The binder covered a surface of its target, a DUF4399 domain-containing protein from Pseudomonadota, made mostly of loops, where prolines and glycines lay among histidines and acidic side chains.

Target sequence: MTRRLALTLSGALFGALLTLPAAAADRTKAPEGARVYIISPADGAVVSSPVTVLFGAEGIGVAPAGVDKPKTGHHHLIIDADVPPLDEPIPSDAHHRHFGGGQTQATIDLPPGKHRLFLMMGDMNHMPFDPPVMSQPITITVK

Starting minibinder, 78 residues: QPRYLDLEFDLRNGPFLAYAIYRYVERYLRRLGLPVPPKPPIAPPGSPEFEAFLRELQRYGVRYYREGDRLFVRIRIQ

Structure prediction before any mutation:
């Protein structure tokens, strides 16, 4: 539904209101071979808070938000939340931490218990790439 | 009936934080057809330029408050 790609789309609405897929208009194409991953902690790790998370990137440069350089982005860490809408800026809140300074690691406070983490690259405008450049999730236990 | 989005940032994010906030604000205000603030300079949190940027946001109906190292920014989205 929605709005996505594709043709979705209704036209007796003769109106040819072309709701073109936002992917082509609004999102930066991912560089070939771009990928991100969590270097540490490992999936299944038992850790203490604060937790230091090391961010990996391959095939894409890491730059602060707002730097207009091809083939660069900045990390967002997503905590206990699903993949965000790909046609919106990646949220910035307790579950979506923004590292727009070009950081490649962060130390974060997490409450005791299990937490699911993954990374997503944002372009200079905080938009996910097309296709999205995101890590596999890990689950950690904070004691 | 207005709806709002609260964004949360870490004031320790360095001198690009103002621009990062600006891109969120710009996108949501443009979506509503509202005026957007001018682009801020690169300025670290705590600097006069950063504080001036936060004050400028208020002229565009964007509210903010601080709590420790966290900055919360409220933007109208509807």
């Amino acid at each position: 539904m929605t709005r996505r790609l594709a043709l979705t789309l209704s036209g007796a609405l003769f109106g040819a209101l072309l709701t073109l897929p936002a992917a082509a208009a609004d999102r930066t194409k991912a560089p070939e071979g771009a990928r991100v991953y969590i270097i540490s902690p490992a999936d299944g790790a038992v850790v203490s808070s604060p937790v230091t998370v090391l961010f990996g990137a391959e095939g894409i440069g890491v730059a602060p938000a707002g730097v207009d350089k091809p083939k660069t982005g900045h990390h967002h860490l997503i905590i206990d939340a699903d993949v965000p809408p790909l046609d919106e800026p990646i949220p910035s809140d307790a579950h979506h931490r923004h590292f727009g300074g070009g950081q490649t690691q962060a130390t974060i406070d997490l409450p005791p218990g299990k937490h699911r983490l993954f990374l997503m690259m944002g372009d200079m405008n905080h938009m996910p790439f097309d296709p999205p450049v995101m890590s596999q999730p890990i689950t950690i236990t904070v004691k | 009936q207005p709806r709002y989005l609260d964004l949360e940032f870490d004031l320790r994010n360095g001198p690009f934080l103002a621009y990062a906030i600006y891109r969120y604000v710009e996108r949501y205000l443009r979506r509503l057809g509202l005026p957007v603030p001018p682009k801020p300079p690169i300025a670290p949190p705590g600097s006069p330029e950063f504080e001036a940027f936060l004050r400028e946001l208020q002229r565009y109906g964007v509210r903010y408050y601080r709590e420790g190292d966290r900055l919360f920014v409220r933007i109208r989205i509807q």

The binder's first helix lay across target Pro64, Gly66, Pro89 and His126, its first strand ran beside target Ser92, and the loop between them reached target His98. All structures and effects described here were computed from predicted interfaces, not measured. Each variant was built on and compared with the template, the best design up to that point.

Phe16Leu was strongly disfavored by the calculation. In the template, this helix residue rested its ring against target Pro64. The variant could not be placed reliably on the target, which suggested that leucine was a poor replacement for a broad aromatic face.

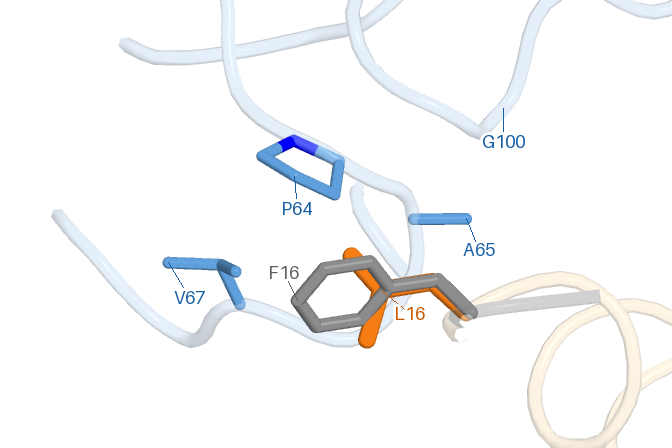
Phe16Leu laid onto the template's pose near target Pro64 and Val67, with the old side chain gray, the new one orange and target residues blue. In every panel, a dashed line is a polar contact in that particular model; a bond that most other predictions lack is treated as absent in the text.

Tyr19Glu/Ala20Ile came out behind in the prediction. On the helix, Tyr19 had covered target Gly66, and the backbone of Ala20 had hydrogen-bonded to target His126. No dependable complex emerged, so the cost could have come from the new charge, the added bulk or both.

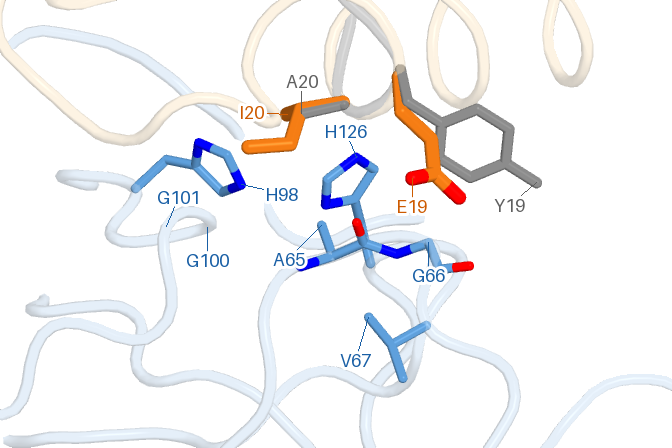
Tyr19Glu/Ala20Ile laid onto the template's pose near target Gly66 and His126.

With Arg27Phe, computed binding went up sharply. The helix arginine had formed a salt bridge with target Asp26 and leaned on target Pro89 and Met127, whereas phenylalanine lay against target Glu88 and Pro89. A nonpolar ring beside the proline was apparently worth more than the ion pair. This variant became the template.

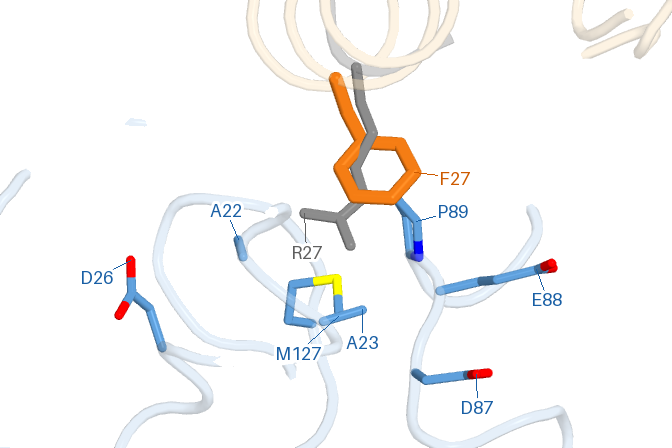
Arg27Phe with target Asp26, Glu88, Pro89 and Met127.

Phe27Tyr was expected to hurt. The ring still met target Glu88 and Pro89, but binder Tyr28 lost its contact with that proline, while binder Asn13 and Tyr24 gained contacts elsewhere. The added hydroxyl may have been awkward to accommodate without a hydrogen-bond partner.

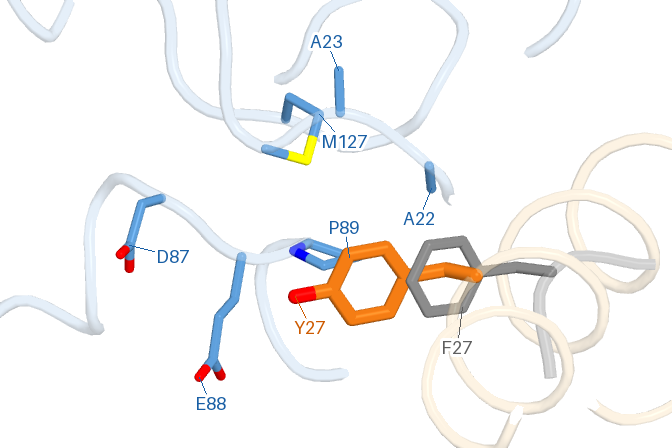
Phe27Tyr beside target Glu88 and Pro89.

Phe16Trp/Tyr24Phe fell far behind in the prediction. Binder Phe16 had touched target Pro64 and Val67, while Tyr24, further along the helix, had hydrogen-bonded to the backbone of target Ile90. One substitution enlarged a ring and the other removed a hydroxyl, but their effects could not be separated, and the modelled placement was uncertain.

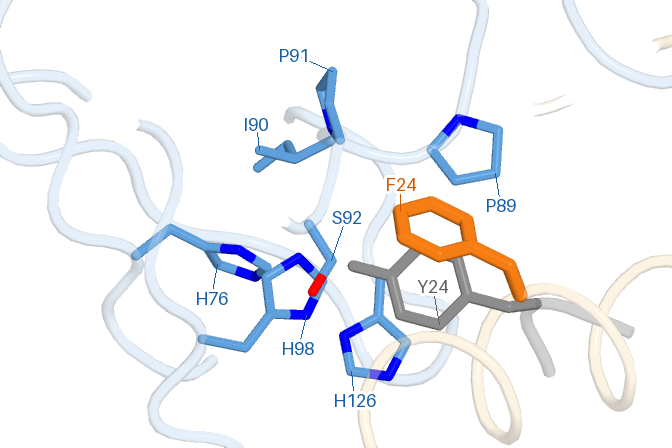
The Tyr24Phe substitution of the pair, near target Pro89, Ile90 and His126.

Asn13Glu was expected to enhance affinity. This loop residue exchanged a hydrogen bond to target Gln103 for bonds to target His98 and the backbone of Gly100, and it also settled against that glycine. The longer side chain probably brought its carboxylate within reach of both donors. Glu13 was carried forward.

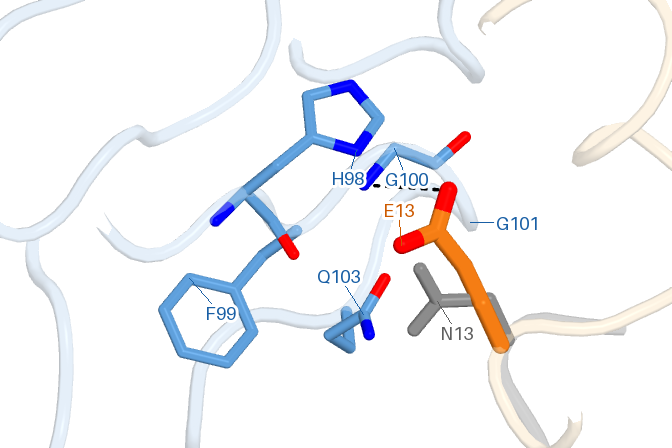
Asn13Glu with target His98, Gly100 and Gln103.

Computed binding dropped steeply with Glu13Leu. Leucine, whose side chain cannot form hydrogen bonds, only grazed target His98, Phe99, Gly101 and Gln103. Similar bulk without the polar end seemed to offer little here.

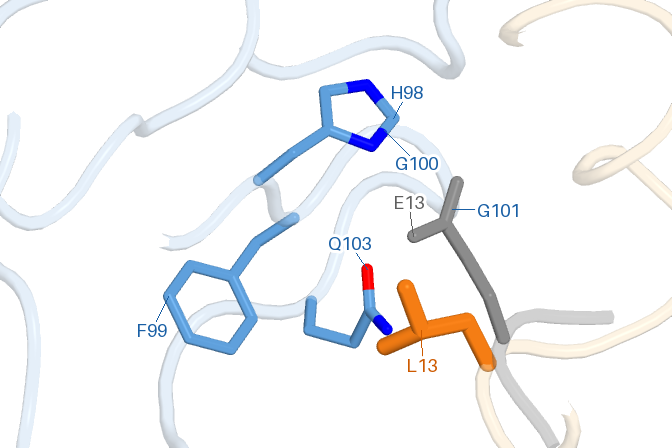
Glu13Leu near target His98, Phe99, Gly101 and Gln103.

Tyr19Leu/Arg23Ala was favored by the calculation. Both helix positions kept their partners, Leu19 against target Gly66 and Ala23 against target Asn125, and binder Phe27 gained contact with target Met127. Smaller side chains may have let the helix seat better, though neither substitution could be credited alone. Both entered the template.

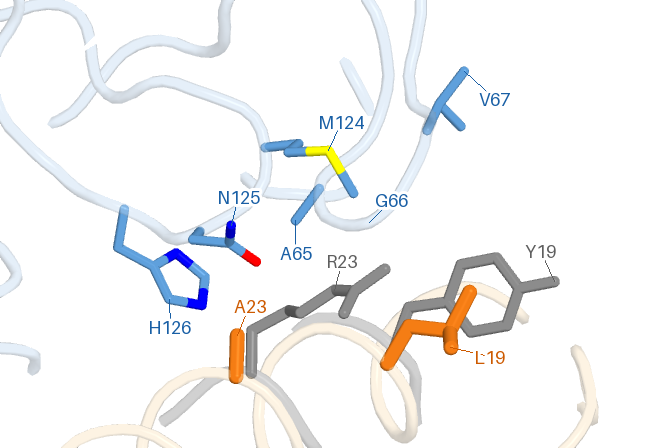
Tyr19Leu/Arg23Ala beside target Gly66 and Asn125.

Glu13Asn/Phe27Lys was expected to reduce affinity greatly. It removed the carboxylate that had bonded to target His98 and Gly100, along with the ring that had covered target Glu88, Pro89 and Met127. Although lysine could in principle pair with a nearby acid, the prediction found no convincing arrangement.

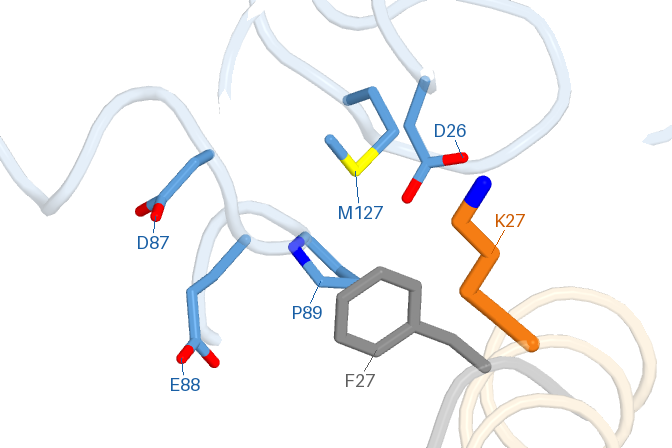
The Phe27Lys substitution of the pair, near target Asp26, Glu88 and Pro89.

Tyr24Phe, this time alone, lowered computed binding. The ring stayed among target Pro89, Ile90, Ser92 and His126 and even reached Pro91, but the hydrogen bond to the Ile90 backbone was gone. The extra contact apparently did not repay the loss of the hydroxyl.

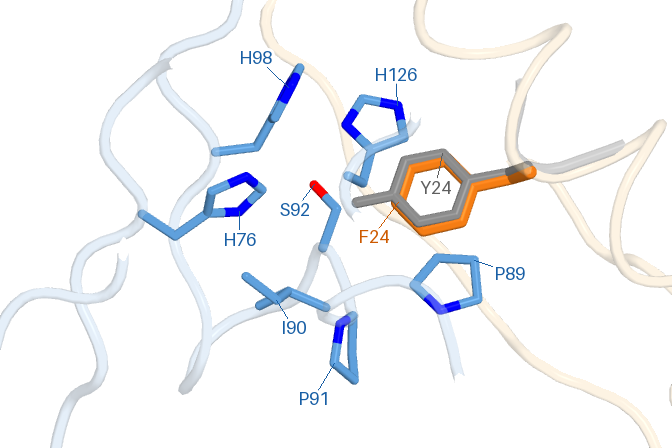
Tyr24Phe among target Pro89, Ile90, Pro91, Ser92 and His126.

The calculation heavily disfavored Leu7Tyr/Glu13Asp. On the strand, Tyr7 touched target Pro91 as well as Ser92. In the loop, Asp13 met target Gly101 and Gln103 in place of His98 and Gly100, and binder Phe9 and Leu19 also lost contacts. Aspartate may have been too short to do glutamate's job, although the tyrosine could have shared the blame.

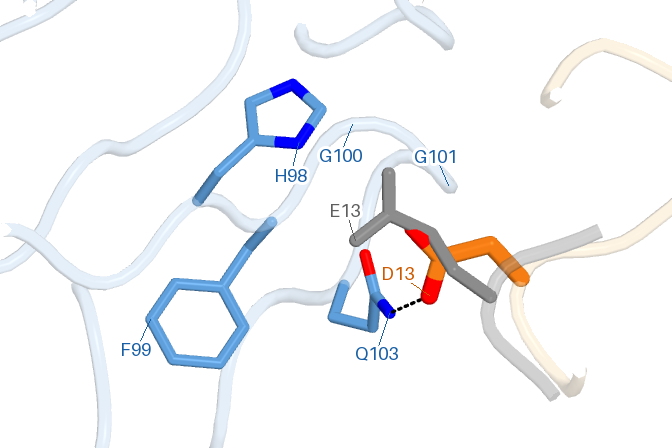
The Glu13Asp substitution of the pair, with target His98, Gly101 and Gln103.

Glu13Ser came out behind in the prediction. Serine merely brushed target Gly101 and Gln103, and the bonds to target His98 and Gly100 disappeared. Polarity without reach seemed insufficient.

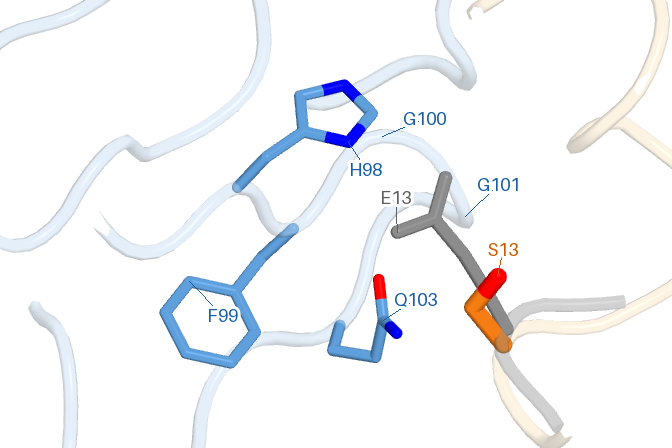
Glu13Ser near target His98, Gly100, Gly101 and Gln103.

Leu7Ala was expected to reduce affinity. Leucine had rested on target Ser92, which alanine hardly reached, and binder Phe9 lost its contact with the same serine. The larger side chain probably helped seat this stretch of strand.

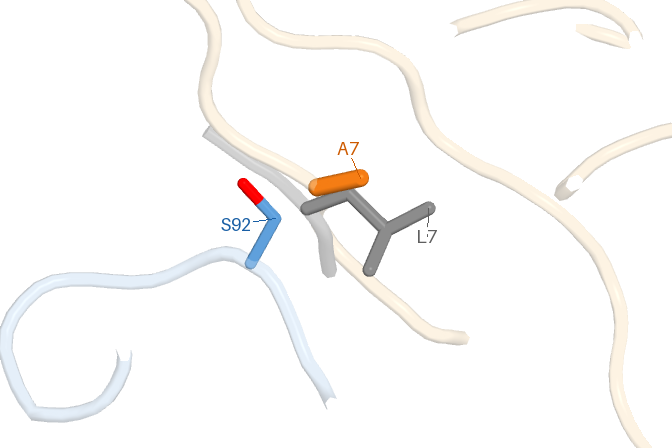
Leu7Ala beside target Ser92.

With Glu8Arg, computed binding went down. This strand residue kept its backbone hydrogen bonds to target Ser92 and added a contact with target Asp93, but its positive charge now sat near target Arg97. Repulsion was a plausible cause, and binder Leu19 also lost touch with target Gly66.

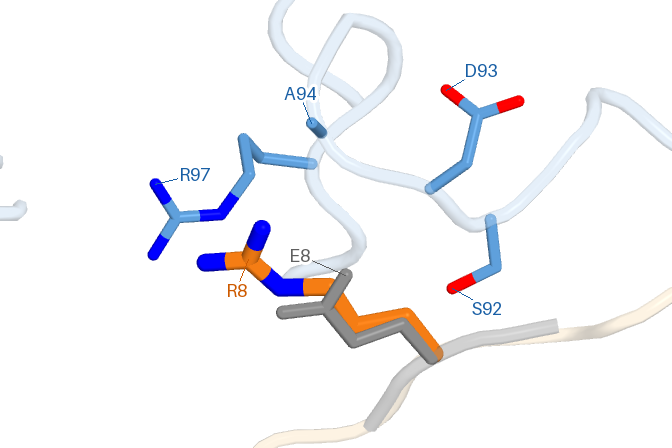
Glu8Arg with target Ser92, Asp93 and Arg97.

Phe16Val/Ala23Leu was disfavored by the calculation. Valine retained target Pro64 but no longer reached Val67, while Leu23 met target Asn125 much as alanine had. The reduced coverage at position 16 offered one explanation, but the pair left either substitution open as the cause.

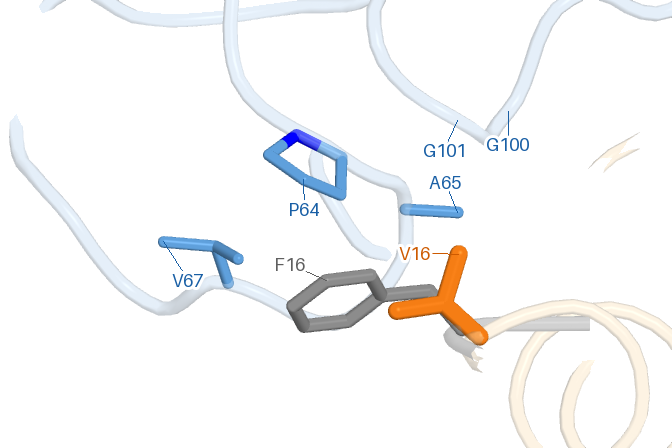
The Phe16Val substitution of the pair, near target Pro64 and Val67.

Phe27Leu was expected to hurt badly. Leucine held on to target Pro89 and Met127 but not Glu88. Although binder Tyr28 gained a hydrogen bond to that glutamate, binder Leu19, Ala23 and Tyr24 lost their packing against target Gly66, Asn125 and Ile90, respectively. The ring thus appeared to influence how the whole helix sat.

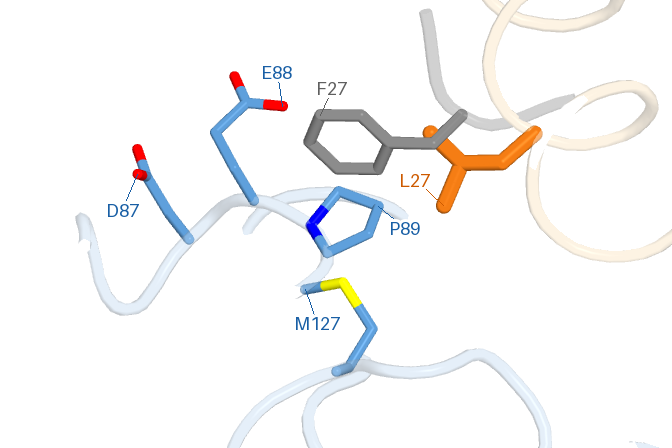
Phe27Leu with target Glu88, Pro89 and Met127.

Glu13Tyr sent computed binding far down. Tyrosine preserved the hydrogen bonds to target His98 and the Gly100 backbone, added one to the Gly101 backbone, and lay against all of these residues. The contacts did not explain the loss.

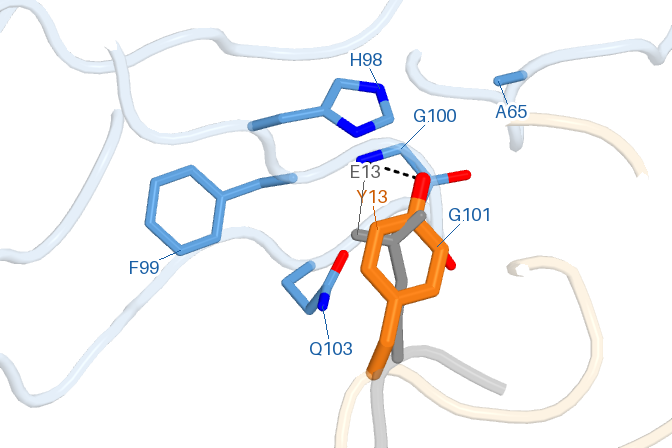
Glu13Tyr beside target His98, Gly100 and Gly101.

Tyr24Leu came out far behind in the prediction. It removed both the hydroxyl that had bonded to target Ile90 and the ring that had lain among target Pro89, Ser92 and His126, and no trustworthy complex resulted. Since phenylalanine had cost less on the same template, the ring probably mattered in its own right.

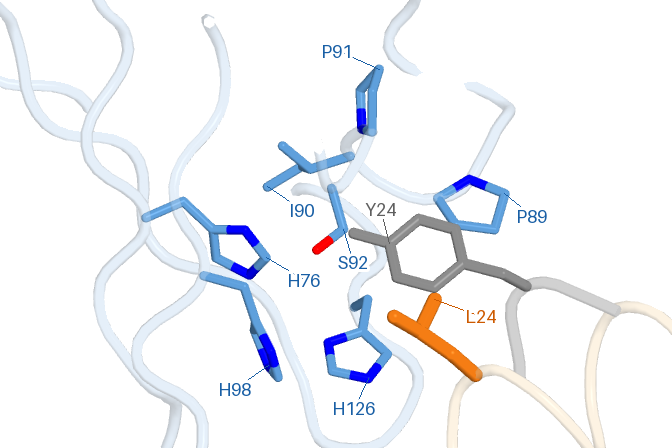
Tyr24Leu near target Pro89, Ile90, Ser92 and His126.

The best design overall carried Asn13Glu/Tyr19Leu/Arg23Ala/Arg27Phe. Its interface was predicted with confidence, and its computed binding was far above that of the starting design.

Final sequence: QPRYLDLEFDLREGPFLALAIYAYVEFYLRRLGLPVPPKPPIAPPGSPEFEAFLRELQRYGVRYYREGDRLFVRIRIQ

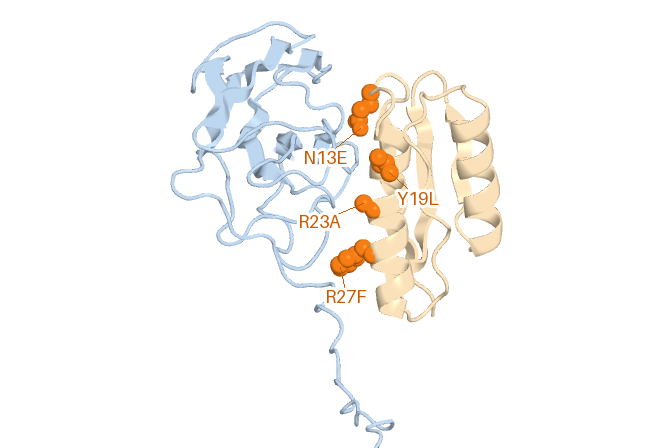
The final complex, with the target pale blue, the binder pale orange and the side chains that differ from the start as orange spheres.

Against this target, the predictions favored a helix with three aromatic anchors: Phe16 over target Pro64 and Val67, Tyr24 with its hydroxyl bonded to the backbone of target Ile90, and Phe27 across target Glu88, Pro89 and Met127. Between them, the compact pair Leu19 and Ala23 was preferred to tyrosine and arginine. The binder's loop did best with glutamate at position 13, reaching target His98 and Gly100, and its strand held target Ser92 through Leu7, Phe9 and the backbone of Glu8.

The calculations argued against aliphatic replacements for the anchor rings, removing the hydroxyl at binder position 24, and putting a hydroxyl or positive charge at 27. They also disfavored a shorter, nonpolar or aromatic residue at 13, trimming position 7 to alanine, and a positive charge at 8, close to target Arg97.